Engineer: The target is a carboxypeptidase regulatory-like domain-containing protein from Planctomycetaceae: MKLPHCFSTSILAGCLLLLSGCGGVSDAPTLVVVKGKVTLDGQPLETGNVLFVPIDGKGRADAGPVVKGEYELKCTAGEKRVEITSQVEADKPAADGLPDYKSRIPAKYNRATTLTATVKSSAENTIDFAVTSK

The starting binder is a nanobody, numbered sequentially along its chain: EVQLVESGGGLVQTGGSLRLSCTASGSIGGFYFAGWYRQVPGTQYELVAGIYSDGLTLYEDSVKGRFTISRDNAKNTLYLQMNSLKPEDTGMYYCAGIHYRTFLFSWGQGTQVTVSS

This is the structural model for those sequences.
């Protein structure tokens, strides 16, 4: 697993390898696993996505699919704004001839979300979400 | 699986303008969310502007009124028009987003924007 320097060596200028080159770089973010369940109106959400976005807008967003009510993703630790989507391709294309999509989940759970999560760097992160179609 | 490729960066004086472009190997219209992030080396990425699949846009406060995000599905391209540039806007700009079919957040390789005083 990684360390942020190249190698564990006796040389004072040596690098301690976790995963790093010169530059070696321990500036890659440490990712942790988050998993959990997602329900829509009390039933497992068969397909969809969970998107974790740092609340302060700083850092990367990460996502993972929801399959049969369960999701798993890797992300950095910290406070996240959570967007949950379940889109299906519409029967007819959009006016420009490209695929069109219909949402099964209200905007209050995705682009206007108030859902949050705290992702801990050193603990199991099992975080469930219950959304409604209202 | 979906590749994003940015272009249009460069060196510009304070007060100048640049237009960034991002093309996708899949349909840009299939992105639930697509946007521009920026990073000064040694700092975290910052979301600059984003556009949702229904056309709703959002902007970081310091760029509101100066930057405009748009999407042209016919040209399969996401744009960031940057006006009234300031030295604080200097950084590597990345196109990024999540496509309905891939379930992954995709990132481009970045294009450098440098604003000289």
């Amino acid at each position: 697993m990684k360390l942020p320097h190249c190698f564990s060596t006796s040389i004072l200028a040596g690098c301690l390898l976790l995963l790093s080159g010169c530059g070696g770089v321990s500036d890659a973010p440490t990712l942790v696993v988050v998993k959990g369940k997602v329900t829509l109106d009390g039933q497992p959400l068969e397909t969809g996505n969970v998107l974790f976005v740092p609340i302060d807008g700083k850092g990367r967003a990460d996502a993972g699919p929801v399959v049969k009510g369960e999701y798993e993703l890797k992300c950095t630790a910290g406070e996240k704004r959570v967007e949950i989507t379940s889109q299906v391709e519409a029967d007819k294309p959009a006016a420009d001839g490209l695929p069109d999509y219909k949402s099964r989940i209200p905007a209050k759970y995705n682009r206007a979300t108030t859902l949050t999560a705290t992702v801990k760097s050193s603990a199991e992160n099992t975080i469930d979400f219950a959304v409604t179609s209202k | 699986e979906v590749q994003l490729v940015e272009s249009g960066g460069g060196l510009v004086q304070t007060g100048g303008s640049l237009r960034l472009s991002c093309t996708a190997s899949g349909s840009i219209g299939g992105f639930y969310f697509a946007g521009w992030y920026r990073q000064v080396p040694g700092t975290q990425y910052e979301l600059v502007a984003g556009i949702y699949s229904d056309g709703l846009t959002l902007y970081e406060d310091s760029v509101k009124g100066r930057f405009t995000i748009s999407r042209d599905n016919a040209k399969n391209t996401l744009y960031l028009q940057m006006n009234s540039l300031k030295p604080e806007d200097t950084g590597m700009y990345y196109c990024a987003g999540i496509h309905y079919r891939t379930f992954l957040f995709s990132w481009g390789q970045g294009t450098q924007v440098t604003v000289s005083s």

Where do they meet?

Analyst: Every structure and outcome here is computed, and none is measured. The nanobody covers target strands and neighbouring loops. Its Tyr32 in CDR1 and Tyr52 in CDR2 hydrogen-bond to target Glu83, and its Asp54 forms a salt bridge with target Arg111. CDR3 lies across the strands, while the framework meets the target loop from Gly57 to Arg60.

Engineer: What does F103G/L104F in CDR3 do?

Analyst: It is predicted to strengthen binding greatly and becomes the incumbent, the design that further swaps build on. Binder Phe103 rested against target Gly48, Asn49 and Pro65. Glycine instead makes a backbone-to-backbone hydrogen bond with target Gly64, and the new Phe104 covers Pro65, whereas leucine had no lasting contact. Shifting the ring along probably lets the backbones approach.

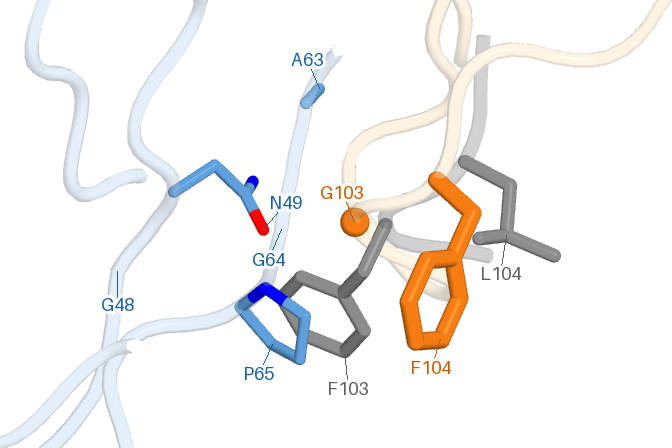
F103G/L104F, with old side chains gray, new ones orange, and target residues including Asn49, Gly64 and Pro65 blue. Dashes in these pictures mark polar contacts in a single prediction; the discussion ignores those that don't recur across predictions.

Engineer: How about D54S/I98L/F105P?

Analyst: That mutant is a far poorer predicted binder, so the incumbent stays. It has no reliably modelled position, leaving only inference. Serine lacks the charge that pairs with target Arg111, and the CDR3 swaps may disturb the fit of Ile98 against target Asn49 and Ala63, and of Phe105 against target Leu51 and Ala61.

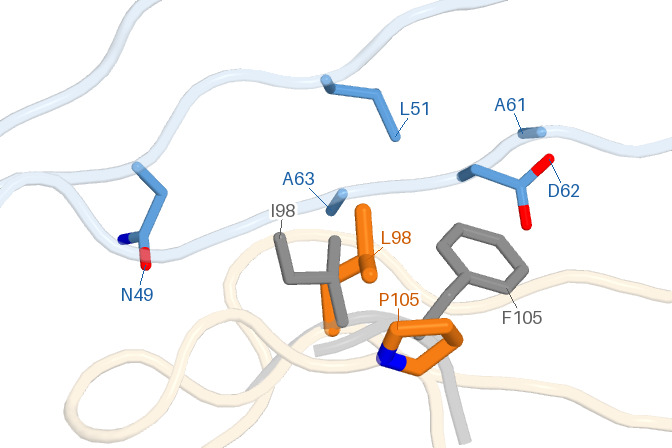
I98L and F105P beside target Asn49, Leu51, Ala61 and Ala63.

Engineer: And L56V/I98V/F105M?

Analyst: Predicted binding strengthens, and all three swaps carry forward. In CDR2, Val56 leans on target Arg111 as leucine did. In CDR3, Val98 keeps target Ala63 but leaves Asn49, while Met105 keeps target Ala61 but leaves Leu51. These contacts do not explain the gain.

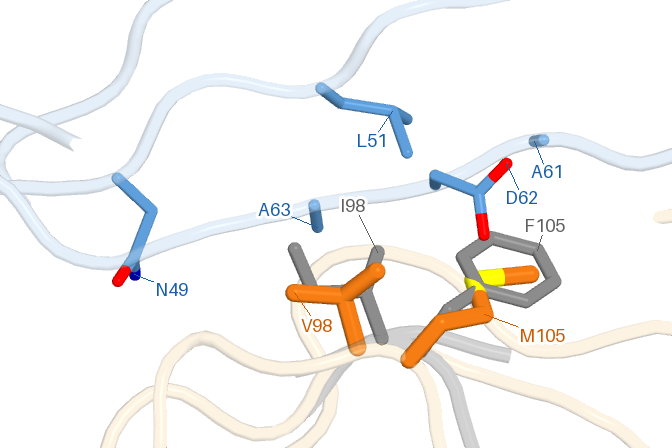
F105M and I98V with target Asn49, Leu51, Ala61 and Ala63.

Engineer: What happens with Y52P/V98F?

Analyst: It is predicted to weaken binding sharply and is set aside. Proline gives up the tyrosine's hydrogen bond to target Glu83 and its packing against Glu83 and Arg111, and binder Val56 also loses Arg111. Binder Phe98 adds target Asn49, and binder Met105 adds target Asp62, but these apparently cannot offset the CDR2 losses.

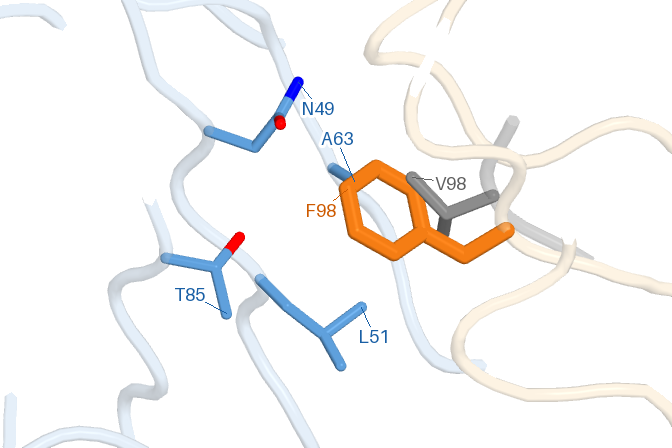
V98F among target Asn49, Leu51, Ala63 and Thr85.

Engineer: What about Y32P/D54P/G103S?

Analyst: This is a much poorer predicted binder than the incumbent, with no trustworthy placement. The prolines remove the hydroxyl serving target Glu83 and the charge serving target Arg111. Serine may also hinder the close backbone approach to target Gly64.

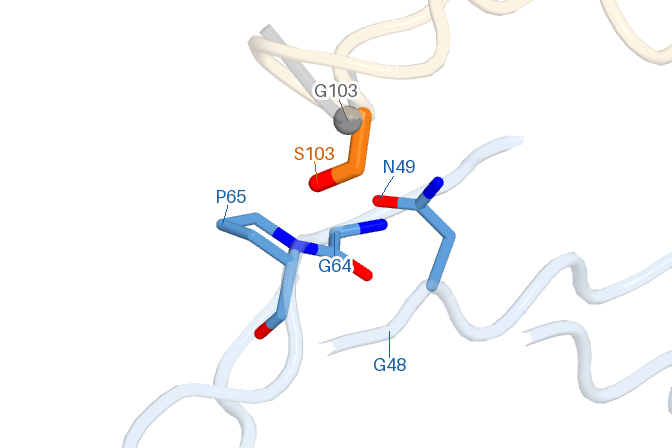
G103S, laid onto the earlier design's pose, near target Gly48, Asn49, Gly64 and Pro65.

Engineer: How does Y32F/Y52H fare?

Analyst: Predicted binding weakens greatly, and the incumbent holds. Both binder tyrosines donated hydrogen bonds to target Glu83. Phenylalanine has no hydroxyl and histidine has a shorter reach, so aromatic rings alone may be insufficient, though the mutant's placement is too uncertain to show this.

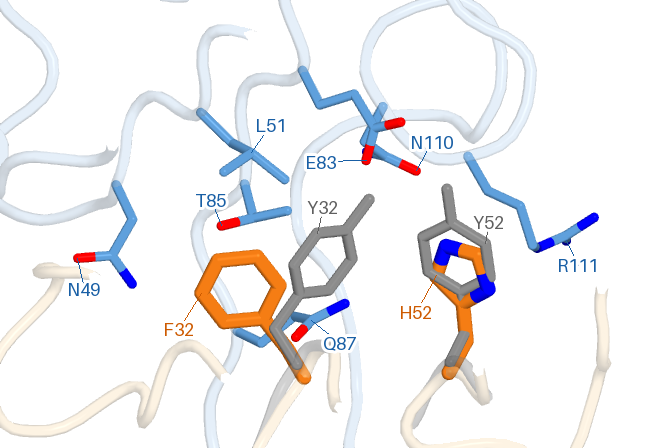
Y32F/Y52H, laid onto the earlier design's pose, near target Glu83, Thr85, Asn110 and Arg111.

Engineer: And G29I/Y32F, both in CDR1?

Analyst: It is a far poorer predicted binder and is dropped. Binder Ile29 packs against target Leu98 and Tyr101, where glycine only grazed Tyr101. However, binder Phe32 loses the hydrogen bonds to target Glu83 and the Arg111 backbone, settling against Asn49, Leu51 and Thr85. The added hydrophobic contact seems a poor trade for those polar links.

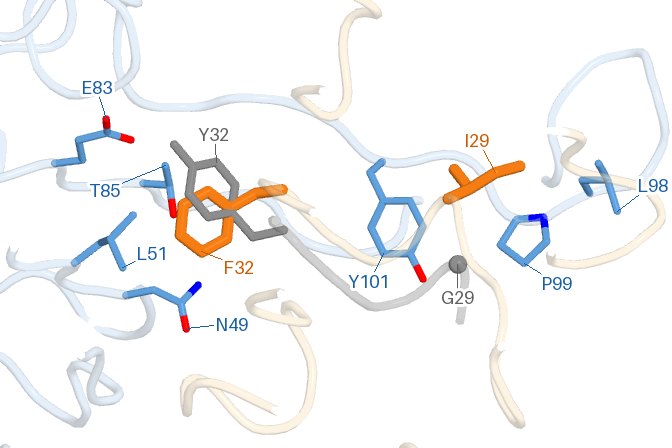
G29I/Y32F with target Asn49, Glu83, Thr85, Leu98 and Tyr101.

Engineer: What comes of Y32E/Y100L?

Analyst: The pair is predicted to weaken binding severely, so neither swap stays. Binder Glu32 hydrogen-bonds to target Asn49 and Thr85 instead of Glu83, whose like charge may repel it. In CDR3, Leu100 retains target Tyr101 but loses Gln87. The nanobody shifts, losing its Asp54 packing against target Arg111 and its Gly103 and Phe104 contacts with target Gly64.

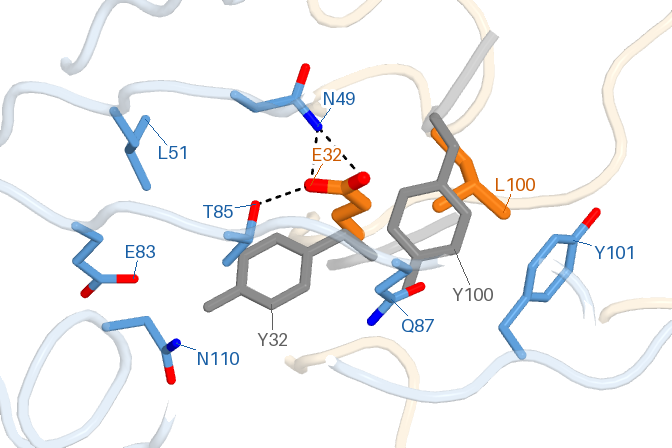
Y32E/Y100L beside target Asn49, Glu83, Thr85, Gln87 and Tyr101.

Engineer: What about G30E/Y32F/Y100A?

Analyst: It is a much poorer predicted binder than the incumbent. In CDR1, Glu30 only brushes target Tyr101, as glycine did, and Phe32 again lacks the tyrosine's hydrogen bonds. Binder Ala100 bonds through its backbone to target Asn49 but loses Gln87 and Tyr101, presumably for lack of reach. Binder Phe104 also slips off target Gly64.

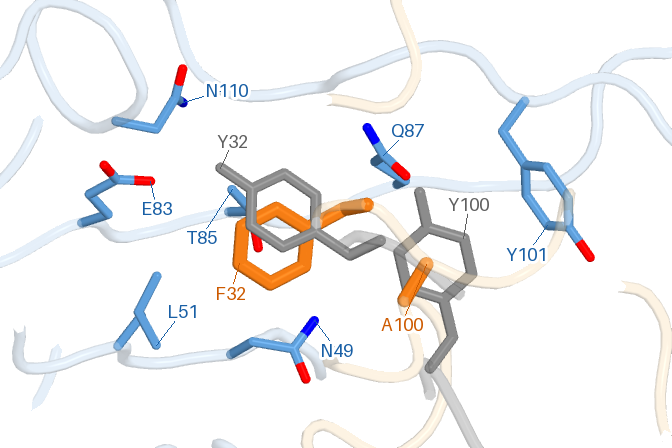
Y32F and Y100A with target Asn49, Glu83, Gln87 and Tyr101.

Engineer: How does D54Q/G103I compare?

Analyst: Binding is predicted to weaken greatly, leaving the incumbent in place, and no dependable complex emerges. Neutral glutamine cannot reproduce the salt bridge with target Arg111, and branched isoleucine may crowd the backbone pairing with target Gly64.

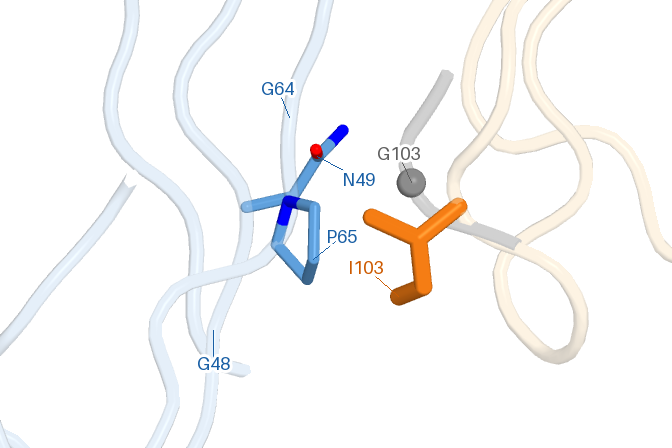
G103I near target Gly48, Asn49, Gly64 and Pro65.

Engineer: And L58R/Y100F?

Analyst: This mutant is a better predicted binder and becomes the incumbent. In CDR2, Leu58 had no persistent contact, while arginine reaches the backbone of target Arg111 with a hydrogen bond, despite lying near the like charge of target Arg81. Binder Phe100 keeps target Tyr101 but gives up Gln87, suggesting that the hydrogen bond there is dispensable. Neither swap can be credited alone.

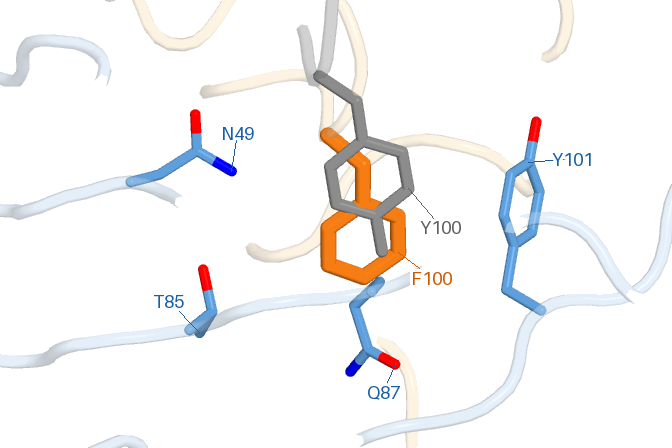
Y100F beside target Asn49, Thr85, Gln87 and Tyr101.

Engineer: What does V56S/M105I do?

Analyst: It is predicted to weaken binding and is not kept. Binder Ile105 rests against target Ala61, where the incumbent's methionine only skims Leu51, Ala61 and Ala63. But binder Ser56 hardly reaches target Arg111, so valine's nonpolar bulk may better suit that arginine's long side chain.

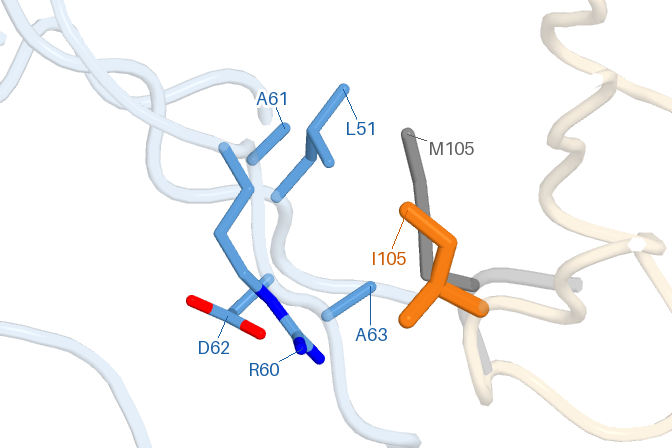
M105I with target Leu51, Ala61 and Ala63.

Engineer: How about Y32F/F100Y/G103N?

Analyst: That is a poorer predicted binder, so the incumbent remains. Binder Phe32 packs against target Thr85, Gln87 and Asn110 without the tyrosine's hydrogen bonds. Binder Tyr100 gains a hydrogen bond to target Glu89, and binder Asn103 trades the target Gly64 bond for bonds to Gly48 and Asn49. Meanwhile, binder Val98 and Phe104 lose target Ala63 and Gly64, respectively. The new bonds apparently do not repay those losses.

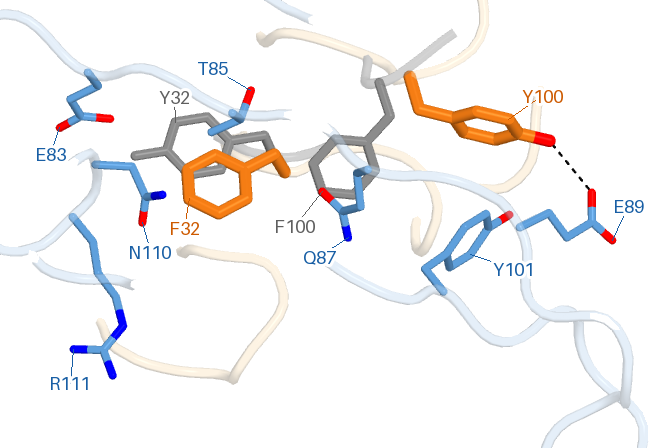
Y32F and F100Y among target Glu83, Gln87, Glu89, Tyr101 and Asn110.

Engineer: What happens with V56I/V98F/F104L?

Analyst: Predicted binding weakens sharply, and the swaps are discarded. Binder Ile56 still meets target Arg111, and binder Phe98 adds target Asn49. However, binder Leu104 loses the ring's hold on target Gly64 and Pro65, and binder Gly103 loses its backbone bond. Framework contacts rearrange too, including a new salt bridge from binder Glu46 to target Lys58. Either the missing ring at 104 or the extra bulk at 98 could unseat CDR3.

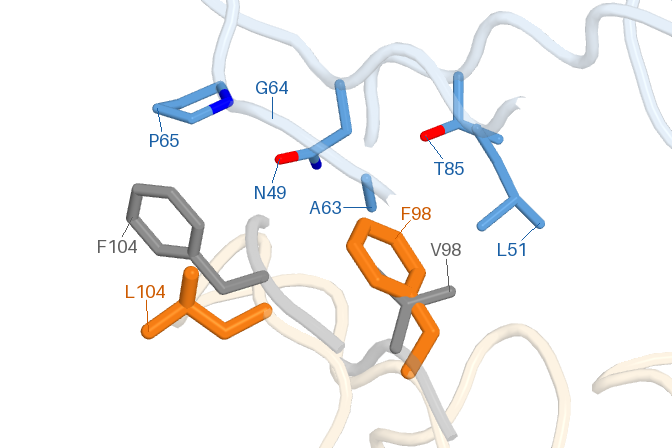
V98F and F104L near target Asn49, Ala63, Gly64 and Pro65.

Engineer: And Y52L/D54E in CDR2?

Analyst: It is a far poorer predicted binder, with no reliable placement, and the incumbent stands. Leucine cannot replace the tyrosine's hydrogen bond to target Glu83. Glutamate keeps the charge facing target Arg111, though its extra length may fit badly; the two effects cannot be separated.

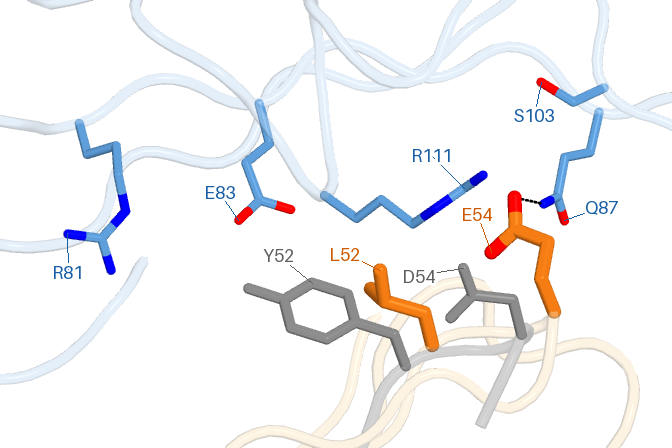
Y52L/D54E beside target Arg81, Glu83 and Arg111.

Engineer: Which design is best overall?

Analyst: The one carrying L56V/L58R/I98V/Y100F/F103G/L104F/F105M, a far better predicted binder than the start, with a confidently modelled interface: EVQLVESGGGLVQTGGSLRLSCTASGSIGGFYFAGWYRQVPGTQYELVAGIYSDGVTRYEDSVKGRFTISRDNAKNTLYLQMNSLKPEDTGMYYCAGVHFRTGFMSWGQGTQVTVSS

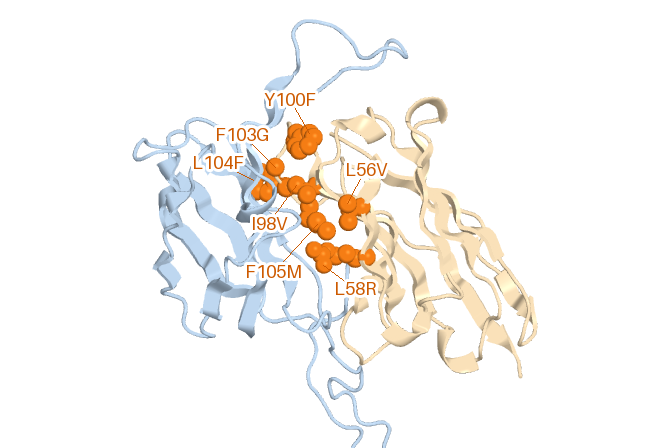
The whole final complex, with the target pale blue, the binder pale orange and side chains that differ from the start as orange spheres.

Engineer: What does this target want from a binder?

Analyst: The predictions favor a polar anchor around target Glu83 and Arg111. The binder supplies hydroxyls from Tyr32 and Tyr52, negative charge from Asp54, nonpolar packing from Val56 and a long hydrogen-bond donor in Arg58.

In CDR3, they favor Gly103 for backbone pairing with target Gly64, beside an aromatic Phe104 over target Pro65. Compact binder Val98 suits target Ala63, binder Phe100 offers a ring to target Tyr101, and binder Arg101 pairs with target Glu89. Framework Tyr45 and Trp107 rest on the target's Gly59 and Arg60 loop, though no mutant tests them or binder Arg101.

The predictions disfavor mutants that replace the anchoring tyrosines or aspartate, add a side chain at binder position 103, remove the ring at 104, put phenylalanine at 98 or introduce proline at the interface. Because the swaps come in groups, each single-position preference remains an inference.